Designing a nanobody against an antibiotic biosynthesis monooxygenase

How can a binder cover a surface where acids, bases and nonpolar side chains lie side by side? That is the problem at this mostly helical site on an antibiotic biosynthesis monooxygenase from Actinomycetota. All structures and effects on binding here are computed, not measured.

Target sequence: MAGIVHIPFYATVFRGDKLEAALAELGPLTLRYGATQYAVHRNRDDRYKILFMATFEDKGGWDRFWDGPEARHFRAANQSYFQVPLVYTWNDLVVEGRFEPEPARAGLGNGREPGELGDVA

Starting nanobody: QVQLVESGGALVQPGGSLRLSCAASGFGFITLASRWYRQAPGKEREWVAYILYSTGSTSYEDSVKGRFTISRDDARNTVYLQMNSLKPEDTAVYYCAKFILDRDGYAGYSWGQGTQVTVSS

Modelled complex:
């Protein structure tokens, strides 16, 4: 049964940027274990809080990933960057969606194309 | 399938500047992040600079902060390291690494062969 893992990380002193970099690289590694989506969000108000999320088709894929070589290496190599214990939760996806408004037409809008997708995230 | 080629290493006097380049070639991949490492004779390889492509976030090893700048040119698949105020302790072989996601969903690092930087009077 599909679900989503949440792992709230809290960085150690002055390690927020290092933790962000490590988590940004951990996310894509879930794909070879059956993840269908991943995301890493850094809290704007508390730069020490970083949320790791990954959606899996079943918990077995998550378990193989988390106990696998890439995730074990991540924890060993970066353990000084985050506070322990790590507590992940396995959650049902109740609903998700994305609103993508139509881009402004040439000559009608402000002249800005929404082509810089990083700007809208 | 991805090849990385570093260039720009040279002999330079203390206080001088160099710009290193790392061009990627190949098909069927995107770059998610890039790093520069360096290795001095008889020492372990050490991290120098990092850029995350999704956000543009950069980070640096403490001894190079304010002197080195990592940047990218996505159209040329190239990452740069601008090195200013060079010191003899910056003497090393500099390596580029790119964190690549291929169209099969595999993510991992690709490494270049290195370029020599020598700072001496």
């Amino acid at each position: 049964m599909a679900g989503i893992v949440h792992i709230p990380f809290y960085a150690t002193v002055f390690r927020g940027d290092k933790l962000e970099a490590a988590l940004a690289e951990l996310g894509p590694l879930t794909l070879r274990y059956g993840a269908t989506q991943y995301a890493v969000h850094r809290n704007r108000d508390d730069r020490y809080k970083i949320l790791f999320m990954a959606t899996f088709e079943d918990k077995g894929g998550w378990d193989r990933f988390w106990d696998g070589p890439e995730a074990r290496h991540f924890r060993a190599a970066n353990q000084s960057y985050f506070q322990v214990p790590l507590v992940y939760t396995w959650n049902d996806l109740v609903v998700e969606g994305r609103f993508e408004p139509e881009p402004a037409r040439a000559g009608l809008g402000n002249g800005r194309e929404p082509g810089e997708l990083g700007d809208v995230a | 399938q991805v090849q990385l080629v570093e260039s720009g290493g040279a002999l330079v006097q203390p206080g001088g500047s160099l710009r290193l380049s790392c061009a990627a070639s190949g098909f069927g991949f995107i770059t998610l992040a890039s790093r520069w490492y360096r290795q001095a004779p008889g020492k372990e390889r050490e991290w120098v600079a990092y850029i995350l492509y999704s956000t543009g976030s950069t980070s640096y090893e403490d001894s190079v902060k304010g002197r080195f700048t990592i940047s990218r040119d996505d159209a040329r698949n190239t990452v740069y390291l601008q090195m200013n105020s060079l010191k003899p302790e910056d003497t090393a072989v500099y390596y580029c690494a790119k964190f690549i996601l291929d169209r099969d969903g595999y993510a991992g690092y690709s490494w270049g062969q290195g370029t020599q930087v020598t700072v001496s009077s």

Numbering is sequential along each chain, without an antibody scheme. All substitutions are in the binder, and each variant is built from and compared with the reference, the best design so far.

1. Problem: Ser57 in CDR2 hydrogen-bonds to target Glu20. Would you expect p.Ser57Arg to help engagement? Solution: Yes, it is predicted to help, and this becomes the reference. The pose shifts, and Arg57 packs against Glu20 and forms a salt bridge with it, apparently outweighing repulsion from target Arg42 and Arg47.

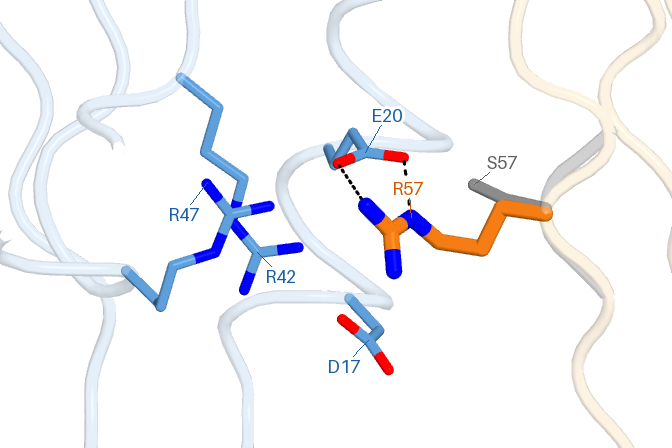
Substitution p.Ser57Arg, with the old side chain (gray) overlaid on the new (orange) beside target Asp17, Glu20, Arg42 and Arg47 (blue). Each close-up shows one of several predicted models, with close polar atoms joined by dashes; only those that persist from model to model count as bonds in the text.

2. Problem: Arg57 pairs with target Glu20, while Gly105 in CDR3 grazes target Pro28 and Leu31. Is p.Arg57Tyr/p.Gly105Glu beneficial, detrimental or neutral? Solution: Highly detrimental in the prediction. No reliable pose emerges; losing the salt bridge may contribute, but either substitution could be responsible.

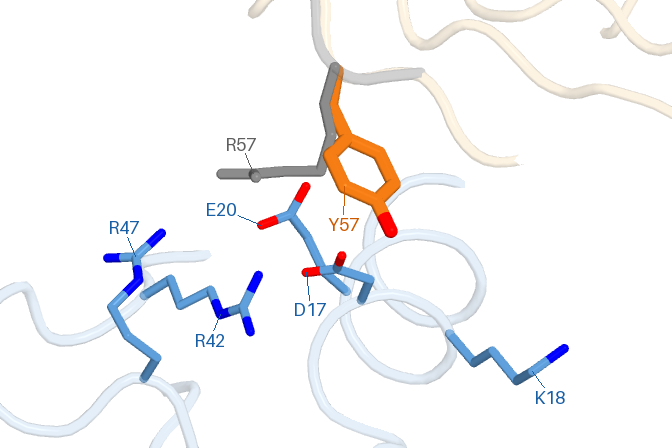
Substitution p.Arg57Tyr on the reference pose, with target Asp17, Lys18, Glu20, Arg42 and Arg47.

3. Problem: Weaker or stronger with p.Arg57His alone, replacing the partner of target Glu20? Solution: Predicted to be much weaker. The binder cannot be placed confidently, plausibly because shorter, mostly uncharged histidine cannot sustain the salt bridge.

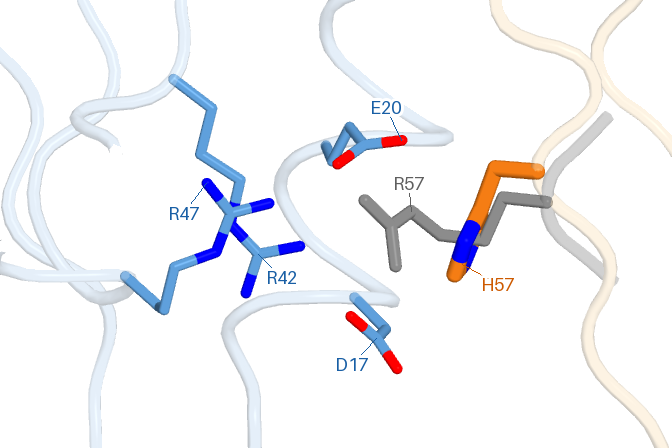
Substitution p.Arg57His with target Asp17, Glu20, Arg42 and Arg47.

4. Problem: In CDR3, Asp102 lacks a consistent contact and Ala107 rests on target Pro28. Does p.Asp102Asn/p.Ala107Leu bind more tightly than the reference? Solution: No, it is modelled to bind far less tightly. The pose is uncertain; leucine may crowd Pro28, or losing the aspartate may disturb the loop.

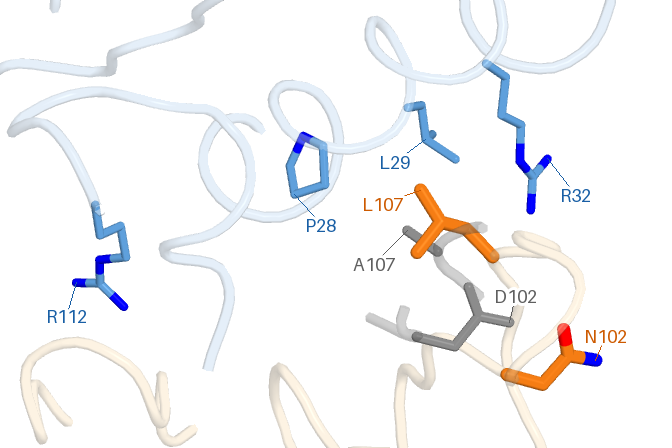
Substitutions p.Asp102Asn/p.Ala107Leu with target Pro28, Leu29, Arg32 and Arg112.

5. Problem: Ala33 in CDR1 just reaches target Glu25, and Arg103 in CDR3 has no stable partner. True or false: p.Ala33Asn/p.Arg103Trp changes binding very little. Solution: False; predicted binding deteriorates sharply. Without a dependable pose, contacts cannot explain why.

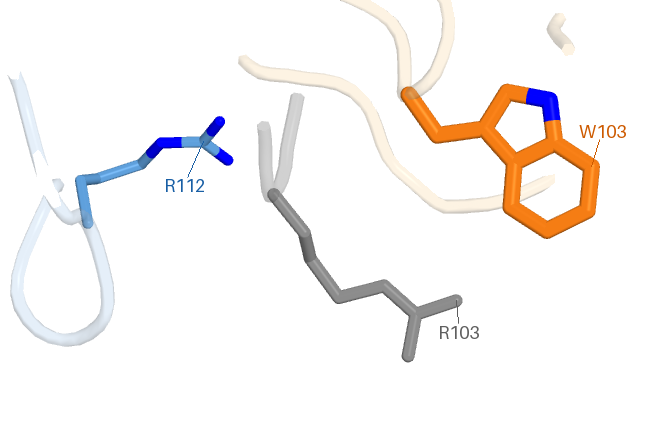
Substitution p.Arg103Trp on the reference pose, with target Arg112.

6. Problem: In CDR1, Leu32 lies against target Pro28 and Ala33 grazes target Glu25. Is p.Leu32Val/p.Ala33Met neutral? Solution: No, it is predicted to be beneficial, and both substitutions enter the reference. Val32 keeps Pro28, while Met33 packs against target Ala21 and Glu25. The pose shifts: binder Tyr50 gains hydrogen bonds to the target's Asp17 backbone and Glu20, and binder Leu52 meets Glu20. Together, the substitutions probably seat the binder more snugly.

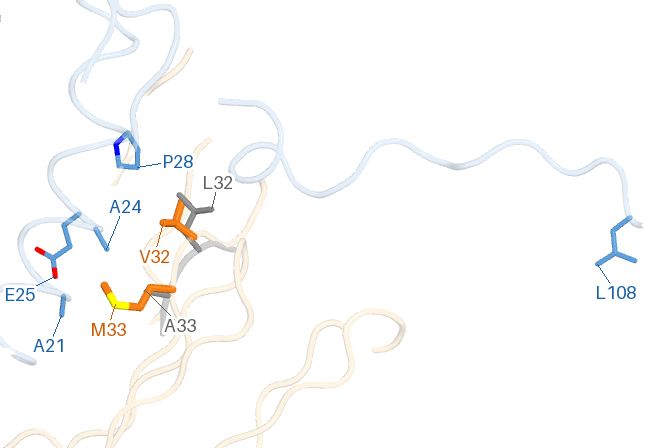
Substitutions p.Leu32Val/p.Ala33Met with target Ala21, Ala24, Glu25 and Pro28.

7. Problem: Tyr106 in CDR3 leans on target Arg32. Would you expect p.Tyr106Asp to help? Solution: No, it is expected to hinder engagement. Asp106 forms a salt bridge with Arg32, binder Arg57 gains one with target Asp17, and binder Ala107 adds a backbone hydrogen bond to Arg32. Aromatic packing is apparently worth more, perhaps because polar contacts compete with water.

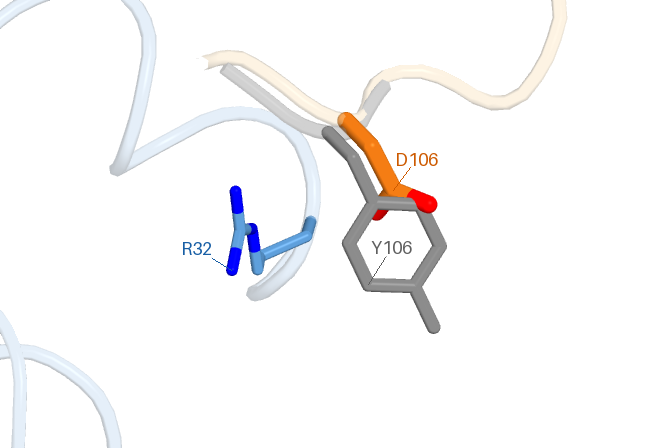
Substitution p.Tyr106Asp with target Arg32.

8. Problem: Met33 contacts target Ala21 and Glu25, and Phe99 in CDR3 covers target Glu25 and Pro28. Label p.Met33Val/p.Phe99Arg beneficial, detrimental or neutral. Solution: Strongly detrimental, as modelled. No convincing pose remains. Shortening one nonpolar side chain and charging another may undo the central packing.

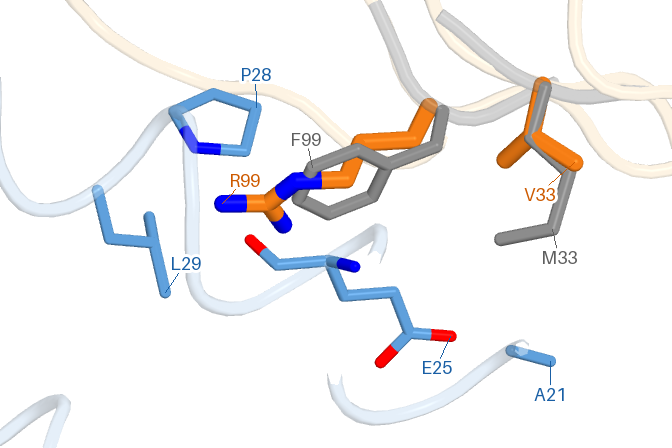
Substitutions p.Met33Val/p.Phe99Arg on the reference pose, with target Ala21, Glu25, Pro28 and Leu29.

9. Problem: Leu52 in CDR2 touches target Glu20, and Leu101 in CDR3 touches target Leu31. Weaker or stronger with p.Leu52Tyr/p.Leu101Val? Solution: Weaker, by prediction. Tyr52 hydrogen-bonds to Glu20 and packs against it and target Ala24, while Val101 meets target Pro28 instead of Leu31. Binder Arg57 loses its Glu20 packing and binder Ser59 releases target Asp17, so losses seem to exceed gains.

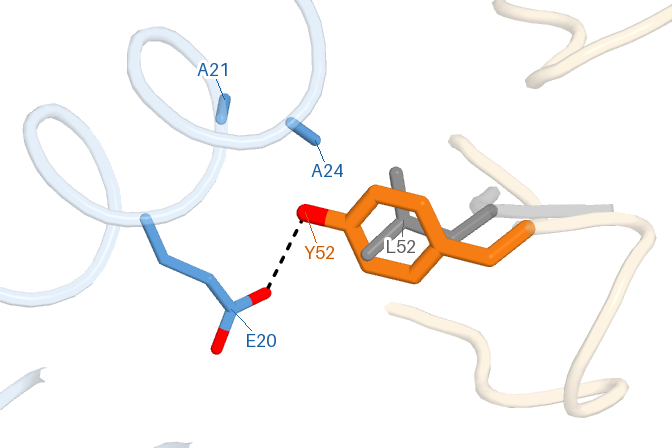
Substitution p.Leu52Tyr with target Glu20, Ala21 and Ala24.

10. Problem: Thr31 in CDR1 makes no lasting contact, and Arg57 still pairs with target Glu20. Does p.Thr31Asn/p.Arg57His bind more tightly? Solution: No, predicted binding is less tight. Asn31 remains unengaged, and His57 only skims target Asp17, Glu20 and Arg42. The missing salt bridge likely outweighs a backbone hydrogen bond gained between binder Ala107 and target Arg32.

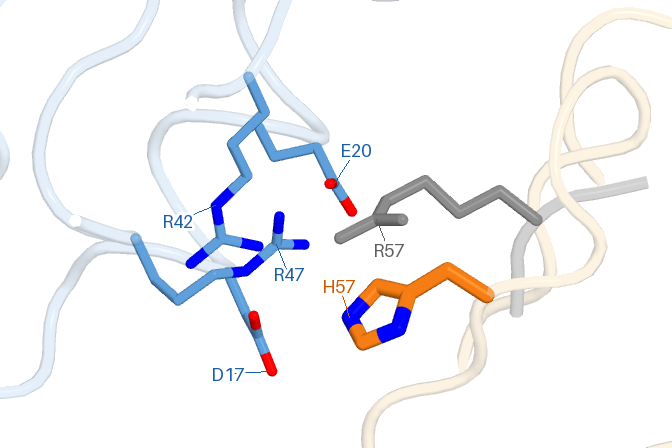
Substitution p.Arg57His alongside target Asp17, Glu20, Arg42 and Arg47.

11. Problem: Ile30 in CDR1 has no regular partner, and Asp104 in CDR3 brushes target Arg32. True or false: p.Ile30Phe/p.Asp104Glu changes binding very little. Solution: True in the prediction, so the reference stays. Phe30 is likewise unengaged. Arg32 gains a backbone hydrogen bond with Glu104 and a hydrogen bond with binder Tyr106, which perhaps merely replace bonds to water.

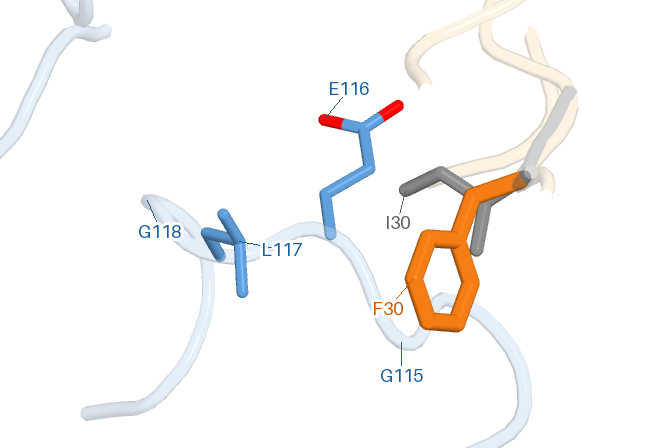
Substitution p.Ile30Phe with target Gly115, Glu116, Leu117 and Gly118.

12. Problem: Ser54 in CDR2 lightly contacts target Glu116, as Asp104 does target Arg32. Is p.Ser54Lys/p.Asp104Arg neutral? Solution: No, the computed effect is beneficial, and both substitutions join the reference. Neither new residue holds a target contact, but binder Trp47 now packs against target Lys18, and binder Arg57 adds a salt bridge to target Asp17. The benefit appears indirect.

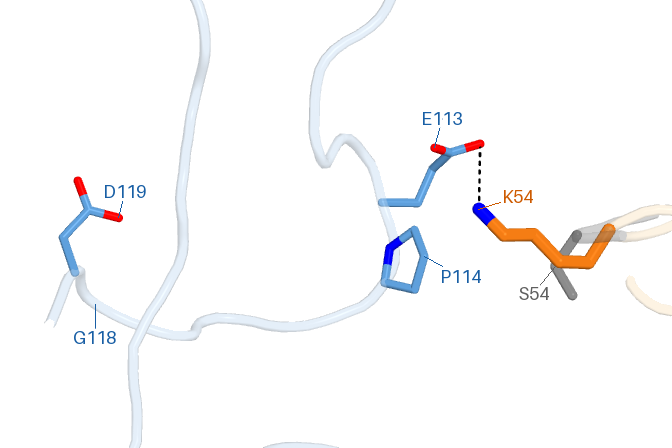
Substitution p.Ser54Lys with target Glu113, Pro114, Gly118 and Asp119.

13. Problem: Leu101 sits against target Leu31, and Tyr106 against target Arg32. Would you expect p.Leu101His/p.Tyr106Glu to help? Solution: No, it is predicted to hinder engagement greatly. His101 meets target Pro28 and hydrogen-bonds to target Tyr38, Glu106 forms a salt bridge with Arg32, and binder Val32 reaches target Ala24. However, binder Trp47 and Ala107 lose their packing. Polar contacts again seem poor replacements for nonpolar ones.

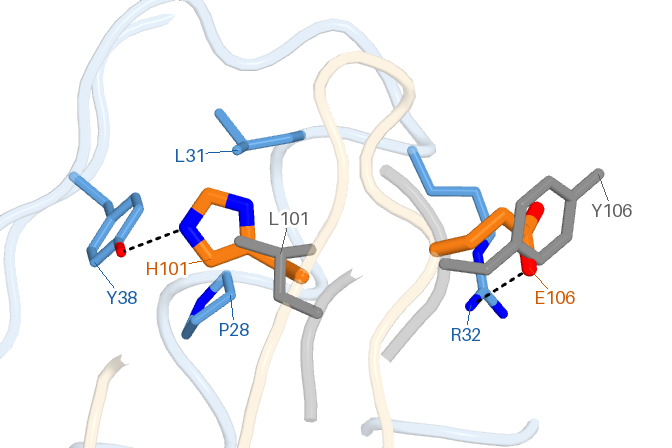
Substitutions p.Leu101His/p.Tyr106Glu with target Pro28, Leu31, Arg32 and Tyr38.

14. Problem: Arg35 in CDR1 forms a salt bridge with target Glu25. Label p.Arg35Tyr beneficial, detrimental or neutral. Solution: Detrimental, as predicted. Tyr35 hydrogen-bonds to Glu25, but binder Met33 loses Glu25 and binder Trp47 loses target Lys18. This glutamate appears to prefer a positively charged partner.

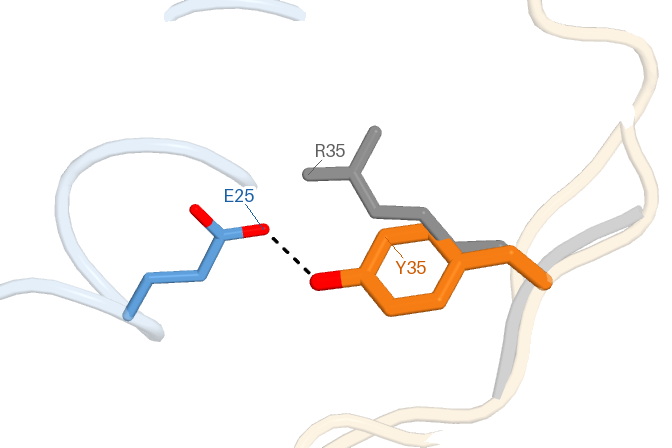
Substitution p.Arg35Tyr with target Glu25, the old binder overlaid on the new pose.

15. Problem: Met33 packs against target Ala21 and Glu25, and Arg57 pairs with target Asp17 and Glu20. Weaker or stronger with p.Met33Val/p.Arg57Trp? Solution: Far weaker in the prediction. No trustworthy pose is found, plausibly because valine lacks methionine's reach and tryptophan cannot form salt bridges; their effects cannot be separated.

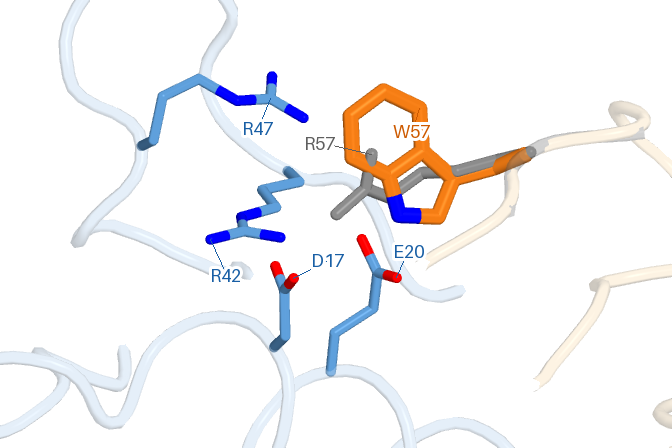
Substitution p.Arg57Trp on the reference pose, with target Asp17, Glu20, Arg42 and Arg47.

The best design is variant 12, carrying p.Leu32Val/p.Ala33Met/p.Ser54Lys/p.Ser57Arg/p.Asp104Arg. Its predicted binding is far better than the starting nanobody's, with moderate confidence in the interface.

Final sequence: QVQLVESGGALVQPGGSLRLSCAASGFGFITVMSRWYRQAPGKEREWVAYILYKTGRTSYEDSVKGRFTISRDDARNTVYLQMNSLKPEDTAVYYCAKFILDRRGYAGYSWGQGTQVTVSS

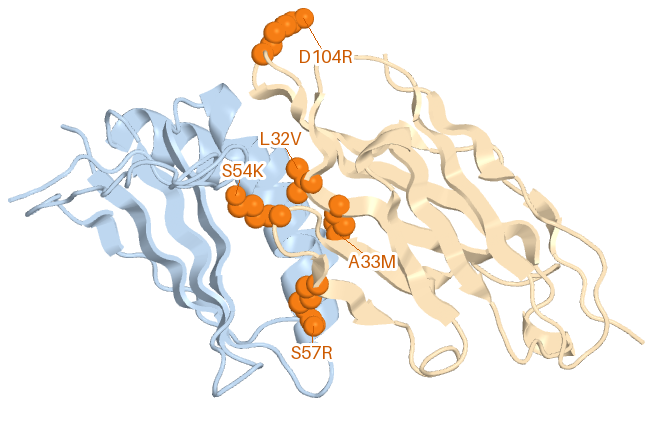
The final complex, with the target pale blue, the binder pale orange and substituted side chains as orange spheres.

What does this target want? The predictions favor arginines facing its acids: binder Arg57 at target Asp17 and Glu20, and binder Arg35 at target Glu25. They also favor tyrosine over aspartate at binder position 106, against target Arg32. Single substitutions support all three preferences.

Less directly, they favor nonpolar binder residues Val32, Met33, Phe99, Leu101 and Ala107 along the target helix from Ala21 to Leu31, and the binder's Lys54 and Arg104 taken together. Binder Tyr50, Ser59 and Tyr109 supply hydrogen bonds to the acids, while Trp47 and Leu52 add packing.

The predictions argue against rings at binder positions 35 and 57, and against trading established CDR3 packing for charged or polar contacts, even when a new salt bridge results.